Designing a minibinder against IMP3

The target is U3 small nucleolar ribonucleoprotein protein IMP3, from Clupeocephala.

Target sequence: MTSECYLYNKLSRNIRELAQKIRDLDEKDGFRAQSTTIFLEKLYSIGLIPTKQNLSLANEVNASAFCRRRLPTIMLKLRMAQSLKFAITFIEQGHIRVGPEIVTDPAFLVTRSMEDFITWVDSSKIKQHVMNYNEERDDFDLVV

Starting binder: DDLEEEILDESKEDIDEIFDIAKKKKDDKDDKDDDFDKAAAEAFDVAVDGFLFAAILGNPKGPKKSKEKDEIKKQSIKMLEIIRKALEKLLKQ

Backbone model:
Amino acid sequence: MTSECYLYNKLSRNIRELAQKIRDLDEKDGFRAQSTTIFLEKLYSIGLIPTKQNLSLANEVNASAFCRRRLPTIMLKLRMAQSLKFAITFIEQGHIRVGPEIVTDPAFLVTRSMEDFITWVDSSKIKQHVMNYNEERDDFDLVV
Amino acid sequence: DDLEEEILDESKEDIDEIFDIAKKKKDDKDDKDDDFDKAAAEAFDVAVDGFLFAAILGNPKGPKKSKEKDEIKKQSIKMLEIIRKALEKLLKQ
Repeated sequence: MTSECYLYNKLSRNIRELAQKIRDLDEKDGFRAQSTTIFLEKLYSIGLIPTKQNLSLANEVNASAFCRRRLPTIMLKLRMAQSLKFAITFIEQGHIRVGPEIVTDPAFLVTRSMEDFITWVDSSKIKQHVMNYNEERDDFDLVV
Repeated sequence: DDLEEEILDESKEDIDEIFDIAKKKKDDKDDKDDDFDKAAAEAFDVAVDGFLFAAILGNPKGPKKSKEKDEIKKQSIKMLEIIRKALEKLLKQ
């Protein structure tokens, strides 16, 4: 926790500093427009900001924004567990899959796109997942 | 944590260099150099990925001791090489 807090705070400061560097560019600079779009899109895709409207949202990013992206917290949001304690236990016991991979680290950070791929390992849908291929792996090699 | 902080610092330095190059290009009074703007945006895109990747450890896997450190270091070096290649392309603009 303590080392993670330090890293999240350092990242938050660096994010705010980067937003300021973008603001310091000339309004007519094509790089300013493109870097703004790229930066906001990445922050949004991770889930650190709620929309992509403007750079001032980057100033609101803090350690709590990162903590809300942790897998147990996202499991509560998705109503997959009734408490953080249960969510952490399920993760550590290997009951939770994110995409094709079983994740056992409660510190795992979930992007917005990953939210749709958090599933139970021991559900009735396990047979479908085994047969549907892992998108991060070469699923064309499954037939031997 | 030492490796993560090093990658974060290196990515930040690369981002600072991209912005320094972009500011100096502005002094050359080429406001519509679309090729330069694209190259700078590409370098920025990769550098921000390195910047955020170093902080977001959940994406590749849970850590193990020495082996996990080696894999994280390998991925970090690859990311920094990609950023440096994008910077070299930008400098040729």

Every structure and binding verdict here is a prediction from a modeled interface, not a measurement.

We begin with Ala40Asp/Gly58Ser, on the binder's second helix. Ala40 rests against target Phe31, while Gly58 has no lasting contact. In this mutant, binding is predicted to be far weaker than in the starting binder, which remains our working design. No reliable bound arrangement emerges, so we can only suspect that a charge suits the aromatic Phe31 poorly.

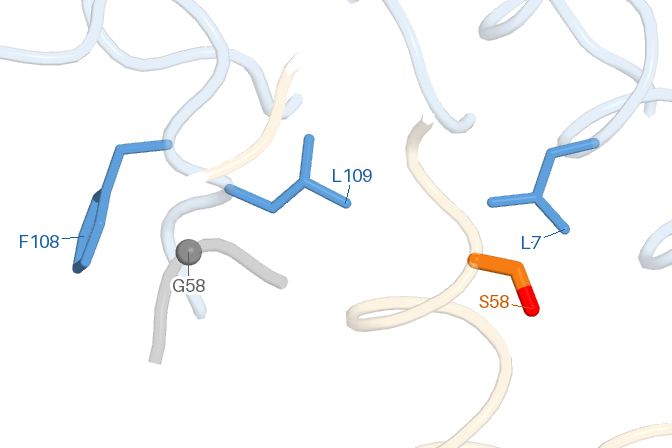
Gly58Ser is overlaid on the earlier pose near target Leu7, Phe108 and Leu109, with the old residue gray, the new orange and the target's blue. Each close-up shows one of several predicted models, with close polar atoms joined by dashes; the text counts only contacts that most of the models share.

Next, Ala40Glu/Gly62Lys replaces that same alanine beside target Phe31, plus a loop glycine with no stable partner. Engineered into the working design, the pair is predicted to loosen binding greatly. Glu40 still meets Phe31 but lies near target Asp29, and Lys62 only grazes target Asp105. Both mutants with an acid at position 40 fare badly, plausibly through charge repulsion and the cost of shedding water.

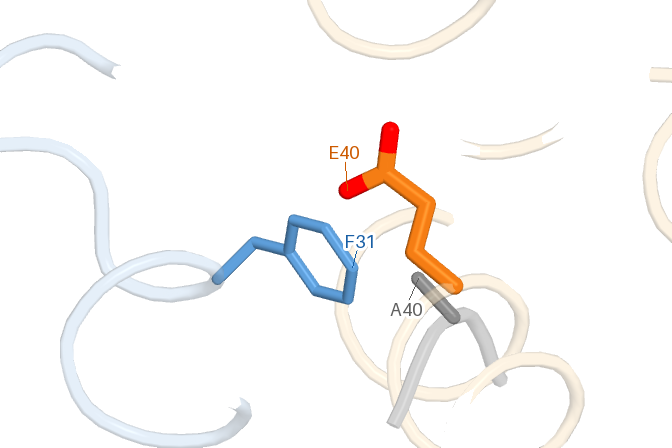
Ala40Glu is shown beside target Phe31.

In Phe19His/Asp45Ser, the original first-helix phenylalanine nestles among target Leu18, Lys21, Ile22, Leu25 and Phe31, and the second-helix aspartate touches target Ile38 and forms a salt bridge with Lys42. Once both are replaced, binding is expected to fall sharply. The complex cannot be placed with confidence, but the smaller, more polar histidine is probably a poor match for that greasy patch.

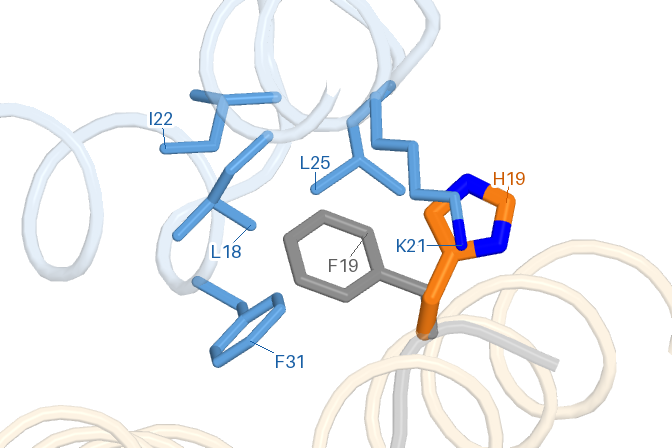
Phe19His is shown among target Leu18, Lys21, Ile22, Leu25 and Phe31.

Asp45Ser/Asn59Gln again removes the bridge to target Lys42, and lengthens a loop residue that only brushes target Phe108 and Leu109. Looking at this pair, the predicted verdict is favorable, and it becomes the working design. Ser45 stays on target Ile38 and hydrogen bonds to Lys42. Gln59 settles against Phe108 and Leu109, hydrogen bonding to the latter's backbone, and binder Lys61 gains target Glu101 and Val103. Glutamine's extra reach may anchor the loop, though neither mutation is tested alone. Since Ser45 is acceptable here, His19 looks like the previous mutant's problem.

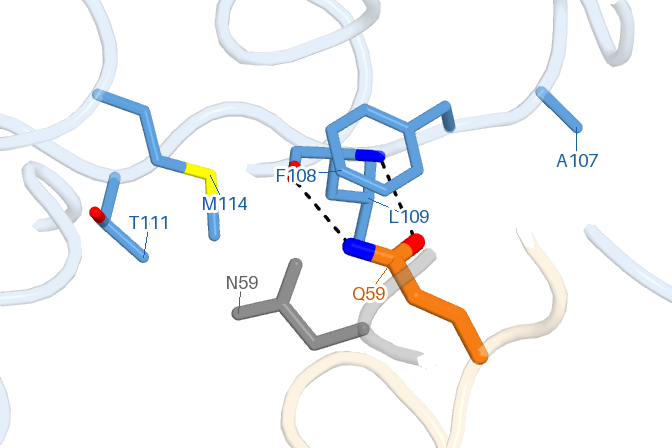
Asn59Gln is shown with target Ala107, Phe108 and Leu109.

Let's talk about Asp16Tyr/Pro60His. Asp16, on the first helix, forms a salt bridge with target Lys21, and the loop's Pro60 skims target Asp105 and Phe108. The change is predicted to hurt binding. Tyr16 lies against Lys21 and hydrogen bonds to target Glu17, and His60 leans on Phe108. But the salt bridge is gone, as is the bond from binder Gln59 to the target backbone, and either loss could outweigh the gains.

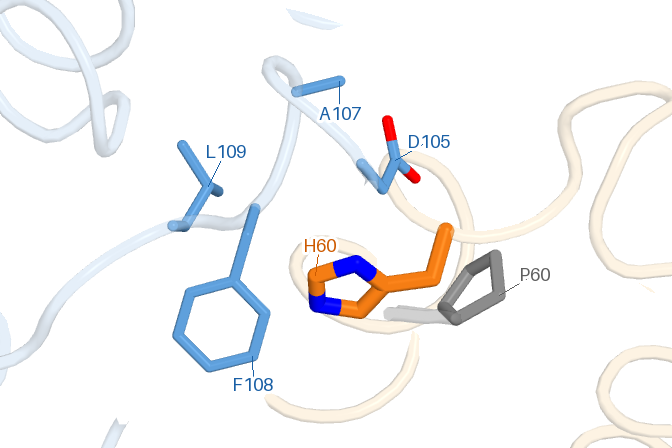
Pro60His is shown near target Asp105, Phe108 and Leu109, with the old binder overlaid on the new pose.

Now take Phe44Gln/Gln59Asn. Phe44 reaches from the second helix to target Leu18, Phe31, Ser35, Ile38 and Phe39, and Gln59 holds target Phe108 and Leu109. So here's the deal: this mutant is predicted to bind far worse. Gln44 keeps only Phe31, Asn59 makes just glancing contacts, and binder Lys61 loses its former packing partners. The hydrophobic center and the loop probably both suffer.

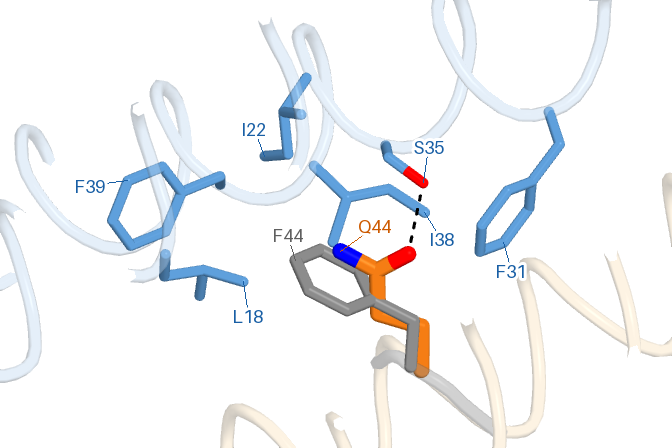
Phe44Gln is shown among target Leu18, Phe31, Ile38 and Phe39.

Ile15Leu/Phe51Met changes a residue on each of the first two helices. Binder Ile15 touches target Leu18, and Phe51 touches target Leu11, Asn14 and Ile15. In this mutant, modeled binding is stronger, so both mutations join the working design. Leu15 keeps Leu18, and Met51 touches its neighbors only lightly, yet binder Phe44 gains target Ile22 and binder Val48 gains target Phe39. Perhaps the reshaped pair lets the helices seat more snugly.

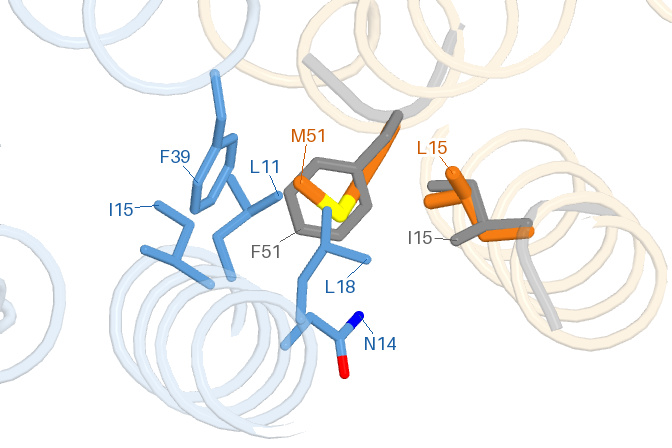
Ile15Leu/Phe51Met is shown with target Leu11, Asn14, Ile15 and Leu18.

With Glu4Lys/Gln59Thr, we alter a first-helix residue that grazes target Leu7, and the glutamine on target Phe108 and Leu109. Built into the working design, these mutations are predicted to loosen binding. Lys4 remains marginal, while Thr59 has no lasting contact and binder Lys61 loses its backbone hydrogen bond to target Thr104. Threonine is probably too short to secure the loop.

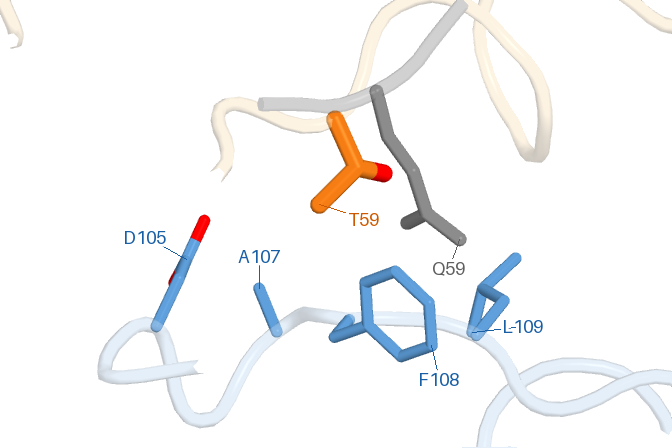
Gln59Thr is shown near target Asp105, Phe108 and Leu109.

Ala40Trp/Gln59Arg enlarges both the alanine on target Phe31 and the glutamine bonded to target Leu109. With both in place, binding is expected to decrease. Trp40 touches target Phe31 and Ser35, but binder Phe19 loses Phe31, and Arg59 leaves the glutamine's site to skim target Glu4, Leu7 and Asp105. Crowding and a lost loop anchor may each contribute.

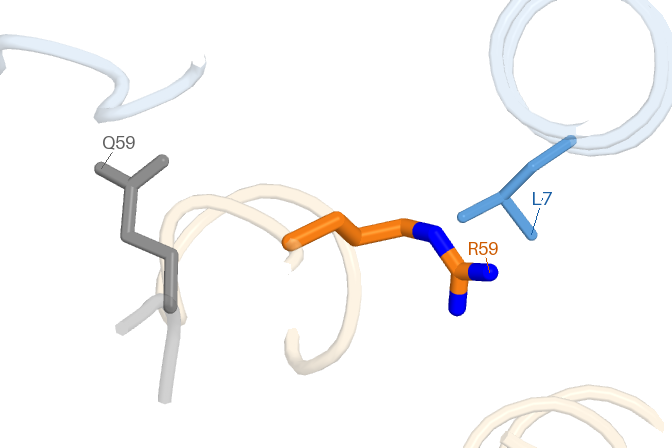
Gln59Arg is shown near target Leu7, with the old binder overlaid on the new pose.

Asp16Trp/Ala40Trp replaces the aspartate paired with target Lys21 and, again, the alanine on target Phe31. Here the computed verdict is unfavorable. Trp16 spreads over target Glu17, Leu18 and Lys21 with no salt bridge, and Trp40 again meets Phe31 while binder Phe19 loses it. The added bulk seems to displace more useful interactions.

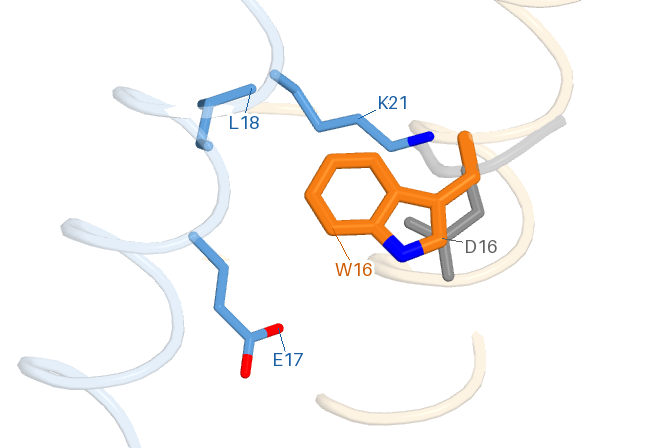
Asp16Trp is shown with target Glu17, Leu18 and Lys21.

Let's turn to Asp16Leu/Lys26Asn, where the original first-helix residues form salt bridges with target Lys21 and Asp26, respectively. It hurts predicted binding. Leu16 still touches Lys21, and Asn26 only brushes target Asp26 and Asp29. Three mutants with an uncharged residue 16 have now fallen short, suggesting that its charge matters, although each carries a second mutation.

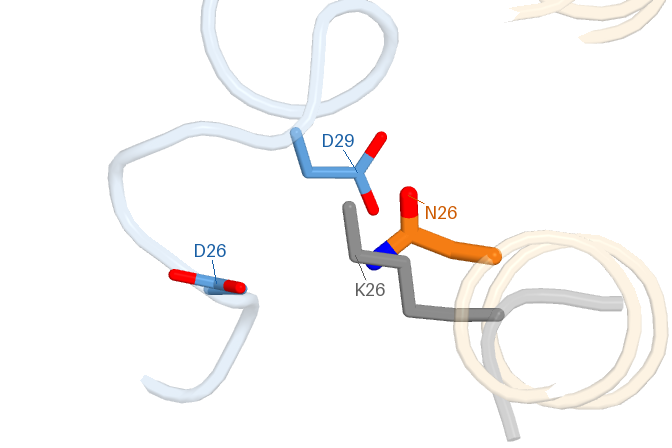
Lys26Asn is shown near target Asp26 and Asp29.

In Leu8Ile/Lys74Asp, the first-helix leucine starts against target Lys10 and Leu11, and the third-helix lysine has no regular target partner. The upshot is that this mutant is predicted to bind about the same, so we keep the working design. Ile8 retains only Leu11, while binder Met51 and Leu52 pick up packing that may compensate.

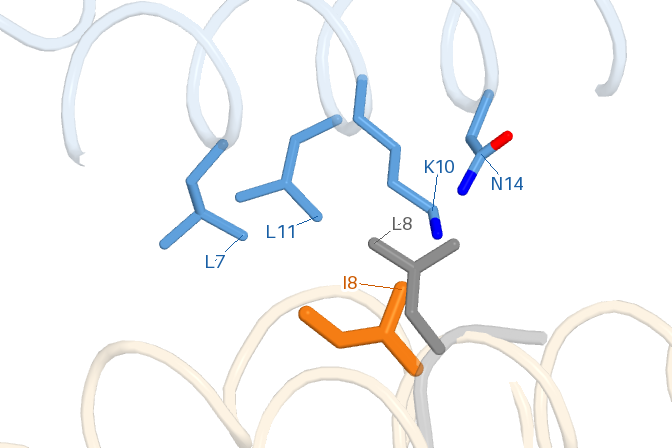
Leu8Ile is shown with target Leu7, Lys10, Leu11 and Asn14.

Met51Glu/Ala54Gly sits on the second helix, where Met51 lightly meets target Leu11, Asn14, Ile15 and Leu18, and Ala54 rests on target Leu7. In this mutant, predicted binding is far weaker than in the working design. Glu51 hydrogen bonds to Asn14, but Gly54 loses Leu7. One hydrogen bond probably cannot pay for a charge in oily surroundings, and glycine may also destabilize the helix.

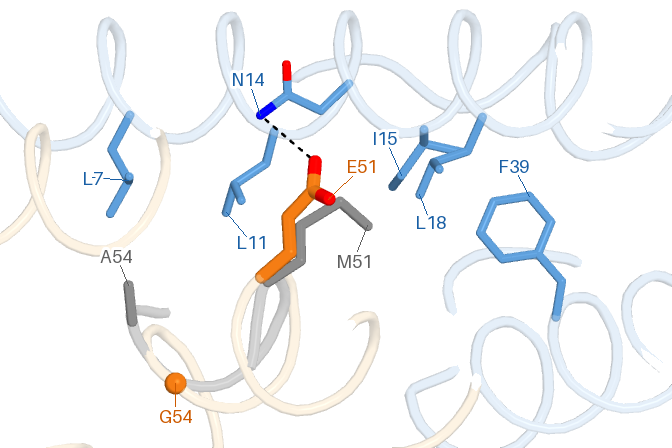
Met51Glu/Ala54Gly is shown with target Leu7, Leu11, Asn14 and Ile15.

Next is Glu5Phe/Leu52Val. Glu5, on the first helix, hydrogen bonds to target Tyr6 and pairs with Lys10, while Leu52, on the second, touches target Ile46. Introduced together, the mutations loosen modeled binding. Phe5 lies against target Tyr6, Leu7 and Lys10 without those polar bonds. Val52 keeps Ile46, but binder Val48 loses target Phe39. Either the new ring or the shorter valine could disturb the fit.

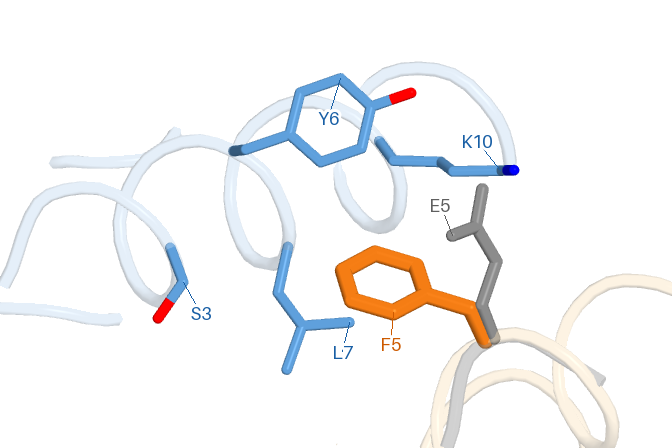
Glu5Phe is shown with target Tyr6, Leu7 and Lys10.

Asp37Thr/Lys38Thr changes second-helix neighbors. Asp37 touches target Gly30 near the like-charged Asp29, and Lys38 grazes target Gln34. Once both become threonine, binding is expected to stay level, and the working design stands. Thr37 touches Gly30 and Gln34, and Thr38 has no stable contact. The contacts don't explain why removing the apparent repulsion brings no gain.

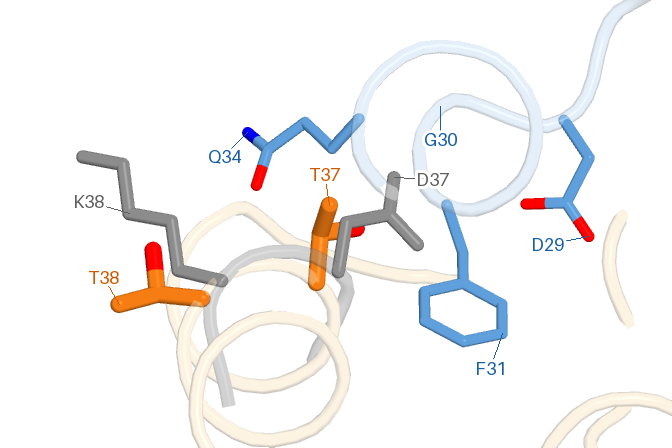
Asp37Thr/Lys38Thr is shown with target Asp29, Gly30 and Gln34.

Glu5Arg/Leu8Ile revisits the glutamate bonded to target Tyr6 and Lys10, and the leucine on target Lys10 and Leu11. Looking at this mutant, the predicted verdict is neutral, and we leave it behind. Arg5 hardly reaches Tyr6, Ile8 keeps Leu11, and binder Met51 and Leu52 again gain packing. The Glu5 salt bridge therefore seems dispensable, and its loss alone is unlikely to explain Glu5Phe/Leu52Val.

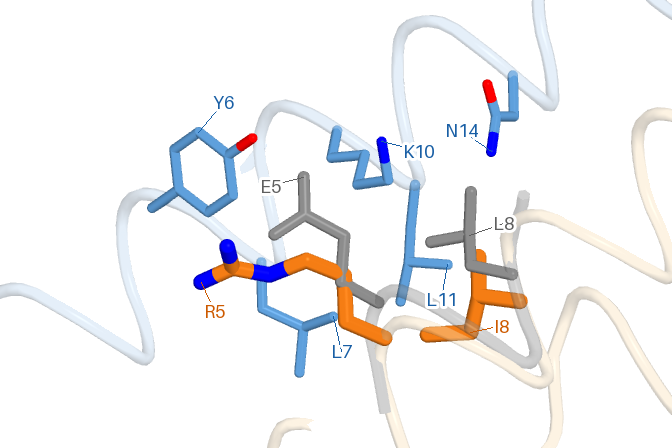
Glu5Arg/Leu8Ile is shown with target Tyr6, Lys10 and Leu11.

Let's consider Leu8Val/Lys26Ala, which trims the leucine on target Lys10 and Leu11 and the lysine paired with target Asp26. It leaves predicted binding about unchanged and is not adopted. Val8 holds Leu11, Ala26 has no lasting contact, and binder Glu5 and Met51 gain packing. The bridge to Asp26 looks optional, which points toward position 16 as the trouble in Asp16Leu/Lys26Asn.

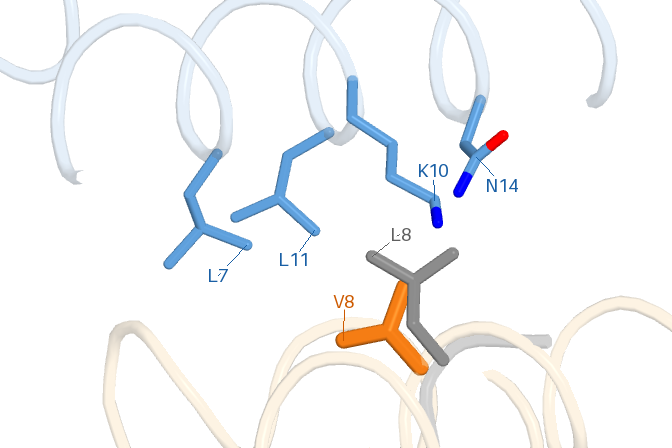
Leu8Val is shown with target Leu7, Lys10, Leu11 and Asn14.

The best design overall is thus Ile15Leu/Asp45Ser/Phe51Met/Asn59Gln, with a confidently modeled interface and better predicted binding than the start.

Final binder: DDLEEEILDESKEDLDEIFDIAKKKKDDKDDKDDDFDKAAAEAFSVAVDGMLFAAILGQPKGPKKSKEKDEIKKQSIKMLEIIRKALEKLLKQ

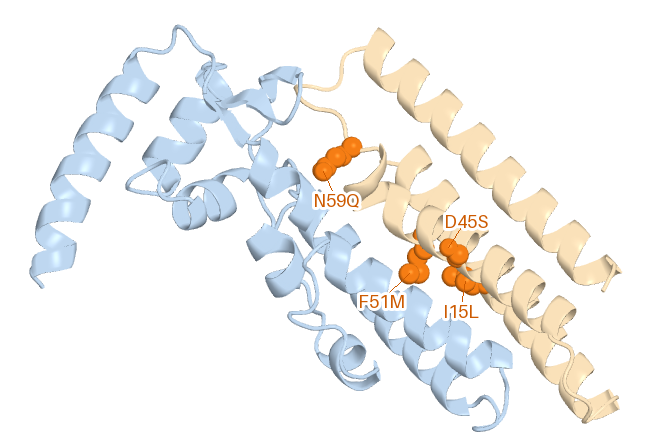
The final complex shows the target in pale blue and the binder in pale orange, with side chains changed from the start as orange spheres.

So what does this target want? Bearing in mind that the mutations come in pairs, the predictions favor a hydrophobic center, with binder Phe19 and Phe44 against the target patch around Leu18, Ile22 and Phe31, and a small alanine beside them at position 40. Along the binder's helices they favor Leu15 together with Met51, and keeping the nonpolar Leu52 and Ala54. Among its polar residues, they favor Asp16 facing target Lys21, and Ser45 facing target Lys42 in combination with Gln59, which is long enough to reach the backbone of target Leu109.

Binder positions 8, 26, 37, 38 and 74 appear more forgiving. The predictions argue against polar replacements for the binder's central phenylalanines, acids at 40 or 51, tryptophan at 40, and trading away the polar bonds of Asp16 or Gln59, even when a larger side chain touches more of the target.